The target was holo-[acyl-carrier-protein] synthase from Frankia casuarinae: MAVVGVGVDVVDVDRFAATLARTPGIAMRLFTATERGLARPERLAARFAAKEAVAKVLGAPPGLEWHDTEVVLGTGGRPSLRIIGTVAAAAARLGIASWHLSLTHDGGVAVAMVVAET

The starting binder was a 123-residue nanobody: QLQLVETGGGLVKPGGSLRLSCVVSGFTIYTSSMAWVRQAPGKELEWVSSINNRVNKTYYEDSVKGRFTISTDNAKNTLYLQMSSLKPEDTAVYYCARGLGFSTPDLDLIDHWGQGTQVTVSS

In silico complex, binder last:
Amino acid sequence: MAVVGVGVDVVDVDRFAATLARTPGIAMRLFTATERGLARPERLAARFAAKEAVAKVLGAPPGLEWHDTEVVLGTGGRPSLRIIGTVAAAAARLGIASWHLSLTHDGGVAVAMVVAET
Amino acid sequence: QLQLVETGGGLVKPGGSLRLSCVVSGFTIYTSSMAWVRQAPGKELEWVSSINNRVNKTYYEDSVKGRFTISTDNAKNTLYLQMSSLKPEDTAVYYCARGLGFSTPDLDLIDHWGQGTQVTVSS
């Protein structure tokens, strides 16, 4: 197996929260019910950063659906990626077989890093 | 204070060309997702084109592909839309817009708009 891409994205938490507050319903468009369920602004910002970081690995193609990249809690409560639909199709075209995710937030920003492997 | 100011609109005959400019202050365009959005008379807003330099990508709505070119001049903090082979259906107010950090702009994720510039394509 080999690394085929790395993506990083940084999100300003206050700017993101302001956008969510200004447009009713946008959180439902961006996030699955699971992602929205316990979400504080910094955690939602980190999940948005993860979706953006995945898109960067894929070369930012048009037509990716927001819900097709989902941050879920994996083994031991660690965040991981569920990749389906439009995003899975784009990943398959690049030979991606697995994804790795790390999230953090501090100092008013949220960060996601993803690694894609064959 | 964030400002986006469009210029370059006007009246042009079918087949003609115009270049729209959007001078931006209060943020750096080359690190932002920038877009052109238009509204034809009696129609809803329509995304036209976007550019994101962090992924070196430009995107175009199907009906303008090959006719319109989006670009930036980072030294002047200016976004451009070069329009050629203009058609009557391109008649609209054209807005410069900044989107929240995504490679494919979503109109609901736009957080700043310009005032718009009128483009009229008519005989």

The site was mostly helical, with target Phe16, Ile26, Leu30, Phe48 and Trp66 supplying hydrophobic surface and target Arg15, Arg22, Arg29, Glu52 and Lys56 supplying charge. The binder's CDR3 made most of the contacts, while CDR2 met the target loop around Ala60. Numbering is sequential along each chain and follows no antibody scheme. Nothing here was measured: both structures and binding effects are computational predictions. Each candidate was built on, and compared with, the best design so far, which I'll call the template.

With Arg98 to Gln and Ser103 to Met in CDR3, predicted binding was about the same as for the starting design. Gln98 removed a positive charge near target Arg15, and position 103 moved from target Ala60 to Leu64 and Trp66. Losses elsewhere may have offset any benefit, including the hydrogen bond from the backbone of binder Phe102 to target Glu52. Neither mutation was kept.

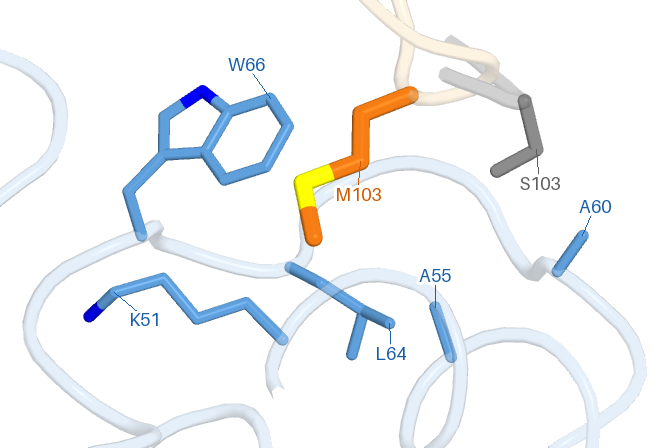
Ser103 to Met near target Ala60, Leu64 and Trp66, with the old side chain gray, the new one orange and target residues blue. The close-ups each come from a single predicted structure, whose polar contacts are dashed; a bond that most other predictions lack is treated as absent in the text.

Next came Leu100 to Trp, which was predicted to enhance binding. Leucine had rested against target Arg15, Phe16, Thr19 and Phe48. The larger indole kept those partners, reached target Val11 and hydrogen-bonded to target Thr19, which plausibly explains the gain. This became the template.

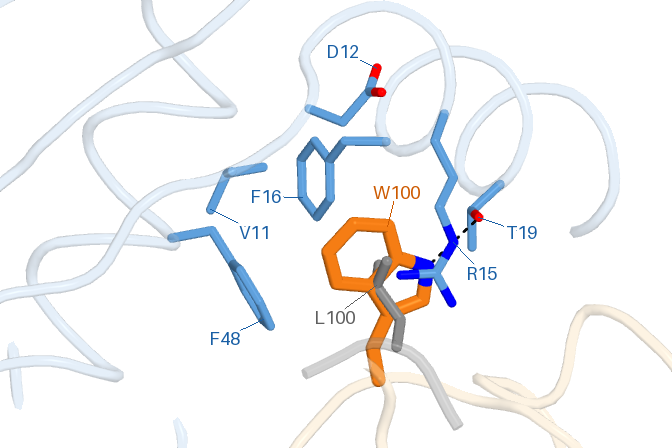
Leu100 to Trp among target Val11, Arg15, Phe16, Thr19 and Phe48.

Predicted affinity for Trp100 to Asn with Leu109 to Val went down sharply. Trp100 had covered the patch around target Phe16, and Leu109 had lain against target Ile26, Leu30 and Trp66. The candidate could not be placed reliably, so its contacts are unknown. Shrinking both hydrophobic anchors and making one polar probably cost too much buried surface. Both mutations were dropped.

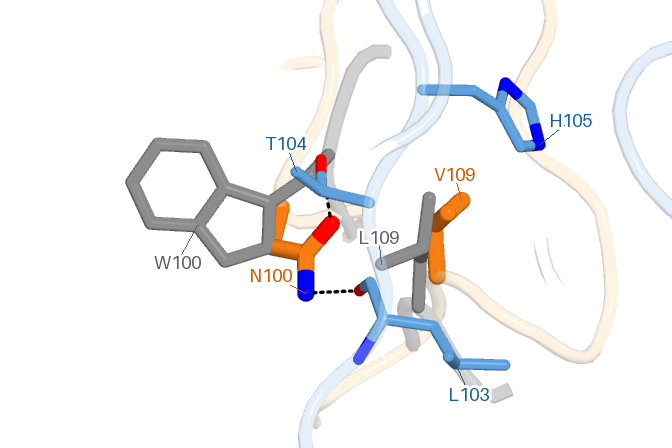
Trp100 to Asn and Leu109 to Val, with the old binder overlaid on the new pose near target Leu103, Thr104 and His105.

I'd call Phe102 to Ile with Ser103 to Tyr a predicted winner. Ile102 stayed against target Glu52 and Lys56 and added a backbone hydrogen bond to that glutamate. Tyr103 only grazed target Pro61 to Gly63, whereas serine had hydrogen-bonded to the Pro61 backbone. Neither mutation can take the credit alone, and both were carried forward.

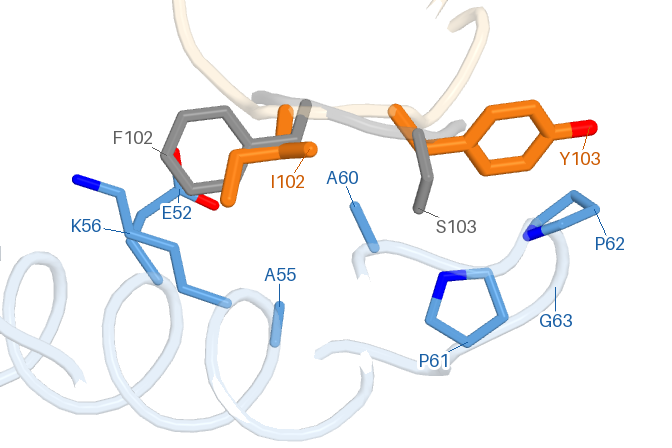
Phe102 to Ile and Ser103 to Tyr beside target Glu52, Lys56 and Ala60 through Gly63.

With Thr28 to Ser, Thr104 to Ala and Asp108 to Gly, modelled binding was slightly stronger. Position 28, in CDR1, stayed off the target, and 104 only skimmed it. Asp108 had touched target Thr23 and Ile26 and formed a salt bridge with target Arg29. Glycine exchanged all that for a backbone hydrogen bond to target Thr23, perhaps by letting the loop approach differently. All three joined the template.

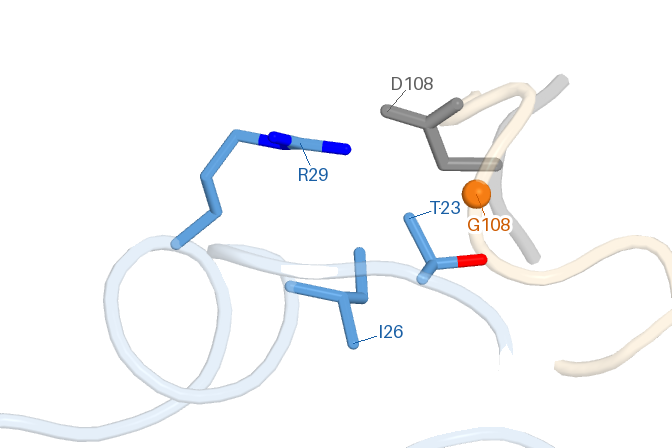
Asp108 to Gly beside target Thr23, Ile26 and Arg29.

For Trp100 to Leu with Pro105 to Ile, the prediction was enhanced binding. Leu100 gave up target Val11, Phe48 and the Thr19 hydrogen bond, while position 105 had no lasting contact before or after. However, binder Tyr103 now hydrogen-bonded to the backbone of target Pro61, and binder Leu109 reached target Phe48. Since tryptophan had beaten leucine earlier, I suspect removing proline let CDR3 settle better, though that was never isolated. Both were kept.

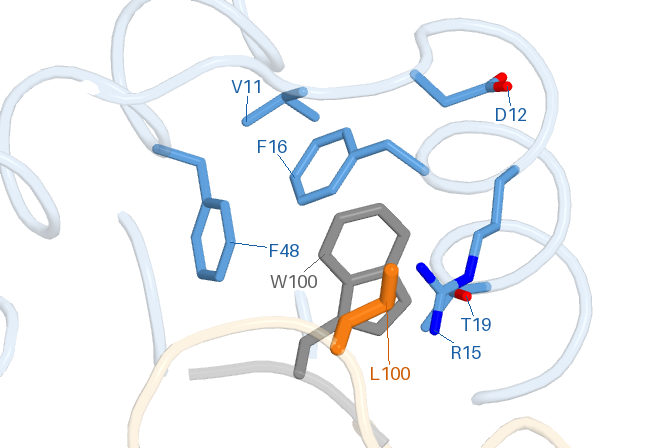
Trp100 to Leu among target Val11, Arg15, Phe16, Thr19 and Phe48.

Predicted affinity for Arg54 to Glu with Ile110 to Leu went up. In CDR2, Arg54 had lacked a stable partner, whereas Glu54 formed a salt bridge with target Lys56. Either residue at 110 just brushed target Arg22. The charge reversal therefore seems the likelier cause, although the mutations came together. This candidate became the template.

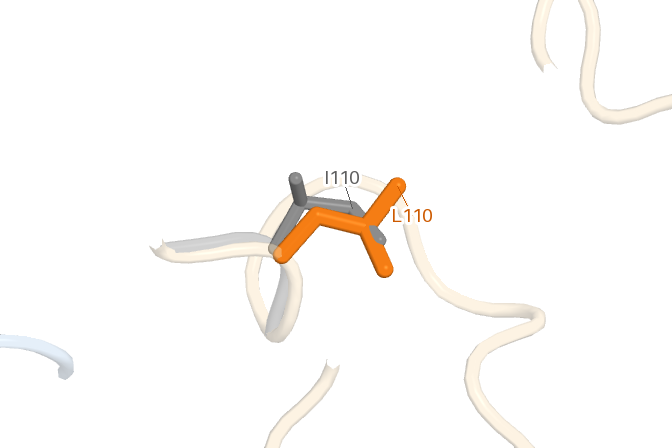
Ile110 to Leu, with no target residue close enough to draw.

I'd call Val55 to Ile with Gly101 to Asn neutral for predicted binding. Asn101 pressed against target Phe48 and Trp66, where glycine had made little contact, but Ile55 largely lost valine's hold on target Ala60. Binder Leu100 also left target Phe48, so contacts seem to have been redistributed. The template stayed.

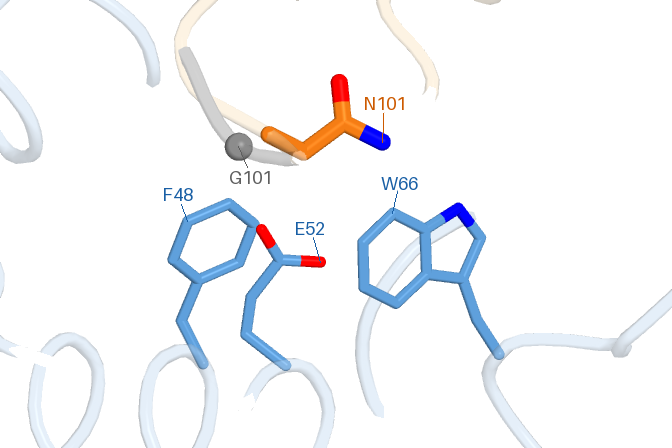
Gly101 to Asn near target Phe48, Glu52 and Trp66.

With Thr58 to Ile and Ile105 to Asp in place, computed binding was about the same. Neither position engaged the target before or after, which may be why even swapping a hydrophobic residue for an acid was tolerated. Neither mutation was adopted.

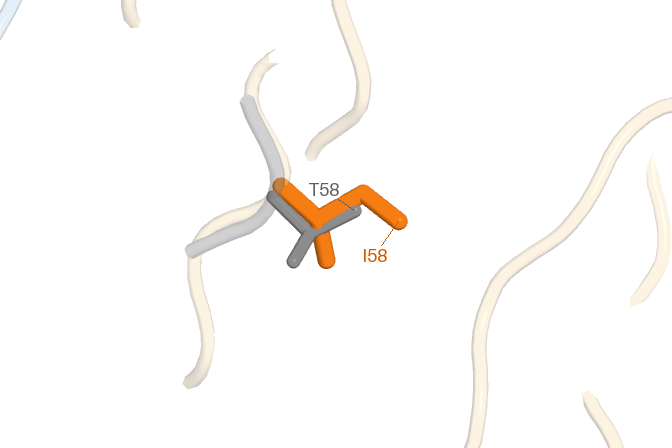
Thr58 to Ile, with no target residue within drawing range.

The next candidate combined Asn53 to Gln, Thr58 to Ile and Gly108 to Lys, and was predicted to reduce binding. Positions 53 and 58 remained out of contact. Lys108 lay against target Thr23 and Arg29, losing glycine's backbone hydrogen bond and bringing like charges together. Either effect could have hurt, and the set was discarded.

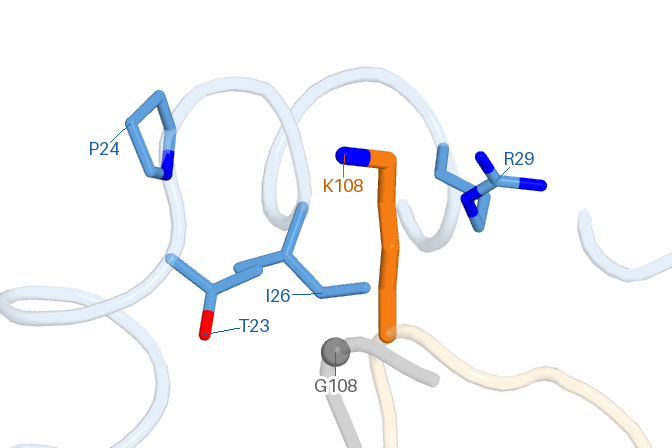
Gly108 to Lys near target Thr23, Pro24, Ile26 and Arg29.

Predicted affinity for Thr58 to Ile with Ile105 to Arg stayed about level. Ile58 again found no partner, and Arg105 merely grazed target Gly63. Position 105 had now accepted either charge, as one would expect of an exposed residue. The template was unchanged.

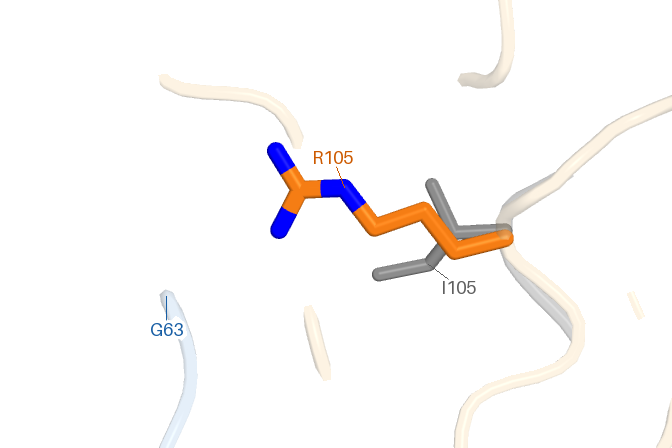
Ile105 to Arg near target Gly63.

I'd call Ile102 to Tyr with Tyr103 to Asn a predicted loser. In the template, Tyr103 lay across target Ala55, Ala60 and Pro61 and hydrogen-bonded to that proline's backbone. Asn103 did none of this. Tyr102 took over those contacts but gave up isoleucine's contact with target Lys56, so one ring apparently could not do the work of both residues. The pair was dropped.

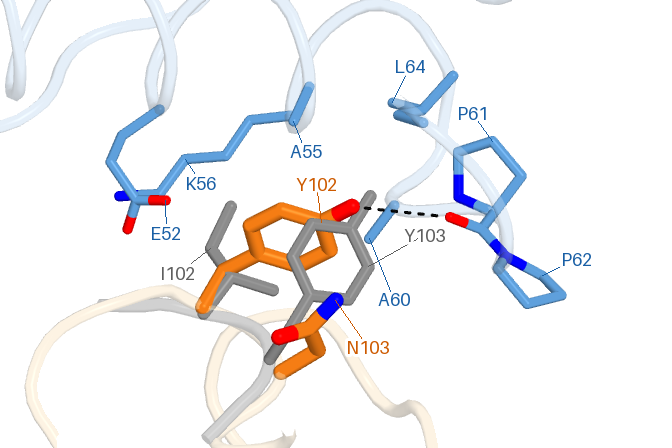
Ile102 to Tyr and Tyr103 to Asn near target Glu52, Ala55, Lys56, Ala60 and Pro61.

With Ile102 to Tyr and Leu109 to Met, modelled binding was weaker. Both positions kept their partners, with Tyr102 adding a hydrogen bond to target Asp9 and Met109 reaching target Phe48. Those gains don't explain the decline. The cost may have fallen elsewhere, as binder Leu100 lost target Phe48 and binder Tyr103 no longer packed against target Pro61. Neither was kept.

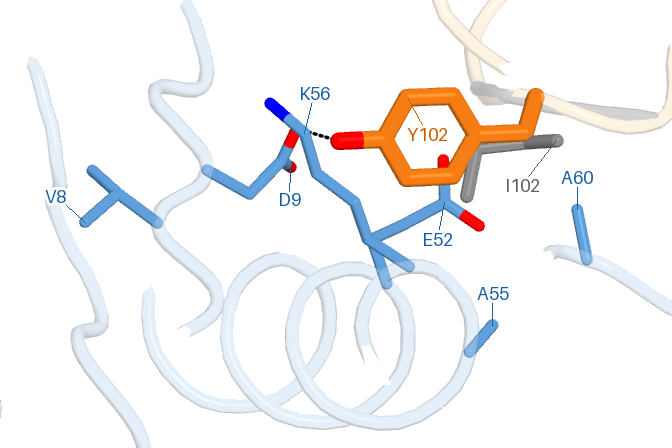
Ile102 to Tyr near target Asp9, Glu52 and Lys56.

Asp111 to Gln, tried alone, was predicted to reduce binding. Aspartate's salt bridge with target Arg15 gave way to hydrogen bonds with target Arg15 and Thr19, and binder Gly99 and Leu100 lost their contacts with that arginine. I infer that the negative charge helped organize this corner of the interface. Asp111 stayed.

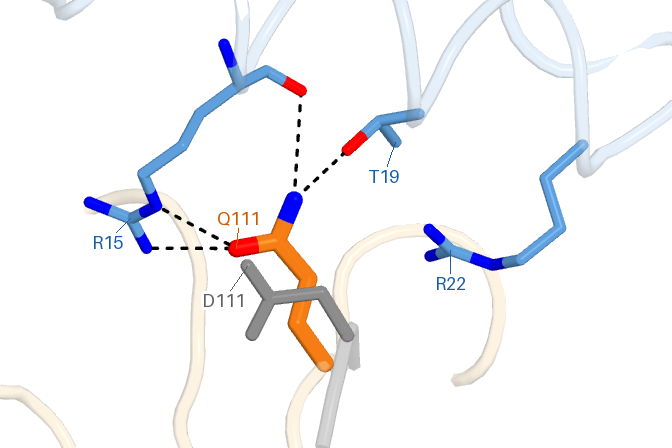
Asp111 to Gln beside target Arg15, Thr19 and Arg22.

Predicted affinity for Glu54 to Ser with Tyr59 to Thr went down. Glu54 had paired with target Lys56, while Tyr59 had hydrogen-bonded to the backbone of target Ala60 and leaned on target Pro62. Neither shorter replacement held a contact, which probably loosened CDR2's grip. The template stood.

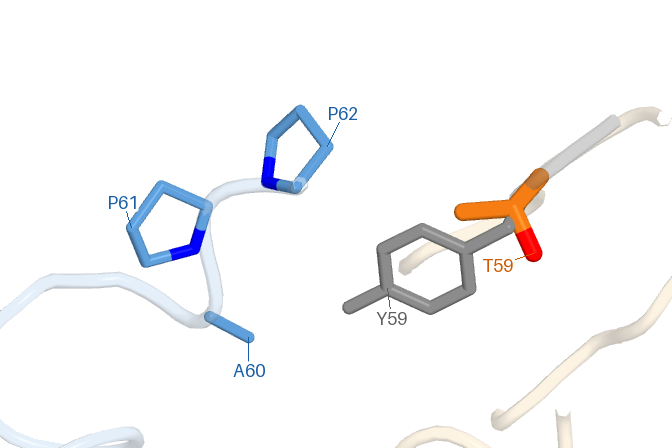
Tyr59 to Thr beside target Ala60, Pro61 and Pro62.

I'd call Arg98 to Trp with Tyr103 to Ala a loser for predicted binding. Trp98 replaced a like-charge encounter with packing against target Arg15, which looks helpful. But Ala103 lost all of tyrosine's contacts with target Ala55, Ala60 and Pro61, the likelier source of the decline. Both were set aside.

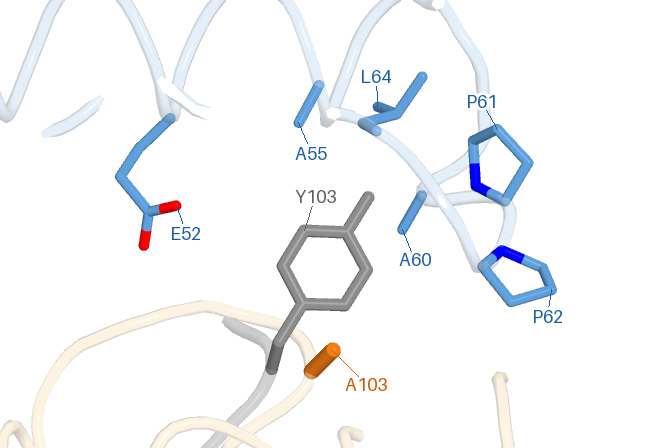
Tyr103 to Ala near target Ala55, Ala60 and Pro61.

With Gly108 to Tyr in place, expected binding was about the same. Tyrosine traded the backbone hydrogen bond to target Thr23 for packing against target Ile26 and Arg29 and a hydrogen bond to target Trp66. Meanwhile, binder Asp106 lost its salt bridge with target Arg29. There was evidently room for a large residue, but glycine remained in the template.

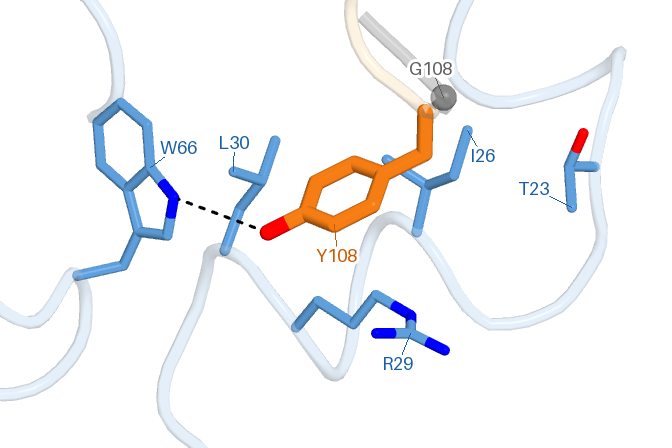
Gly108 to Tyr among target Thr23, Ile26, Arg29 and Trp66.

For Ala104 to Ser with Gly108 to Glu, the prediction was greatly reduced binding. Position 104 held no contact either way. Glu108 lost glycine's backbone hydrogen bond but touched target Thr23 and Ile26 and formed a salt bridge with target Arg29. The contacts don't account for so large a drop. Neither mutation was retained.

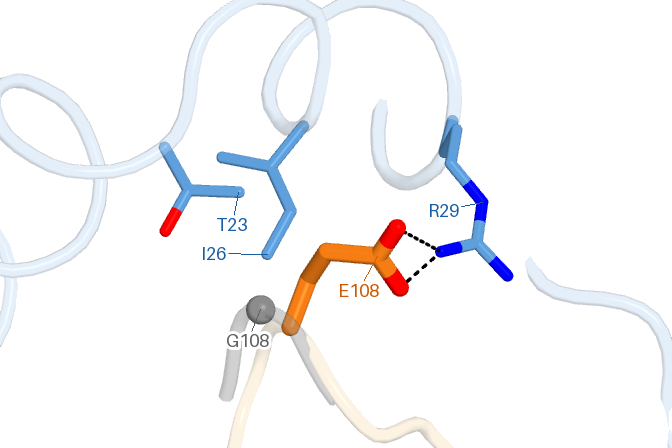
Gly108 to Glu beside target Thr23, Ile26 and Arg29.

Predicted affinity for Asn53 to Gln with Gly108 to Glu went down. Position 53 stayed clear of the target. Glu108 again paired with target Arg29, and its backbone bonded to target Arg22 in place of Thr23. Stripping water from a charge can cost more than a salt bridge repays, which might apply here, though glutamate was never tried alone. The template was kept.

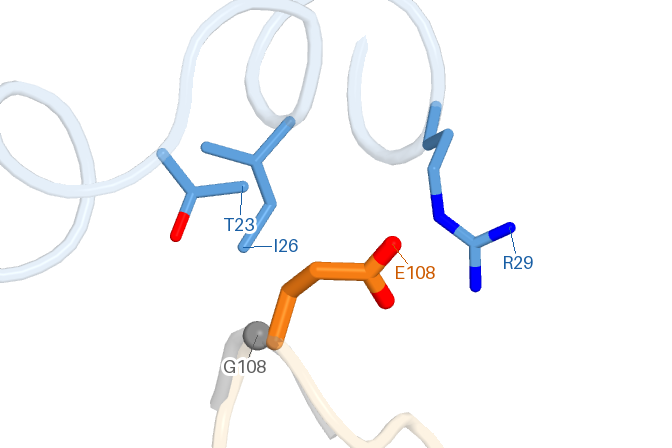
Gly108 to Glu, from the Gln53 candidate, near target Thr23, Ile26 and Arg29.

The best design overall was the candidate that introduced Arg54 to Glu and Ile110 to Leu. It also carried Thr28 to Ser, Phe102 to Ile, Ser103 to Tyr, Thr104 to Ala, Pro105 to Ile and Asp108 to Gly, with position 100 back at leucine. It was predicted to bind far better than the start, with a confidently modelled interface.

Its sequence was: QLQLVETGGGLVKPGGSLRLSCVVSGFSIYTSSMAWVRQAPGKELEWVSSINNEVNKTYYEDSVKGRFTISTDNAKNTLYLQMSSLKPEDTAVYYCARGLGIYAIDLGLLDHWGQGTQVTVSS

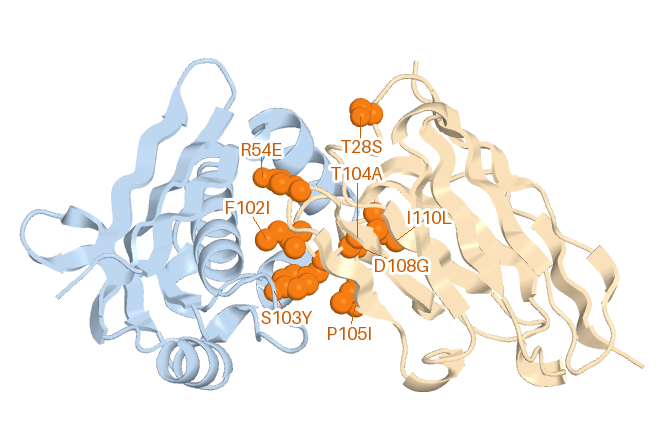
The whole final complex, with the target pale blue, the binder pale orange and side chains that differ from the start as orange spheres.

For this target, the predictions favored a hydrophobic CDR3 core: Leu100 against target Arg15, Phe16 and Phe48, Ile102 against target Glu52 and Lys56, Tyr103 on target Ala55, Ala60 and Pro61, and Leu109 on target Ile26 and Leu30. Tryptophan also served at 100. Around that core they favored Tyr59 on the target loop and acids facing target Lys56 and Arg15, namely Glu54 and Asp111, of which only the latter was tested alone. Binder Asp106 paired with target Arg29 but was never varied. Position 108 did best uncharged, as glycine or tyrosine, while 58 and 105 were tolerant once the proline at 105 was gone.

The predictions argued against shrinking 100 and 109 together, shortening Tyr103, putting tyrosine at 102, trimming Glu54 and Tyr59 together, or neutralizing Asp111. They also disfavored a charge at 108, even one that made a salt bridge. Most of these warnings came from combined mutations, so the blame on any one residue remains an inference.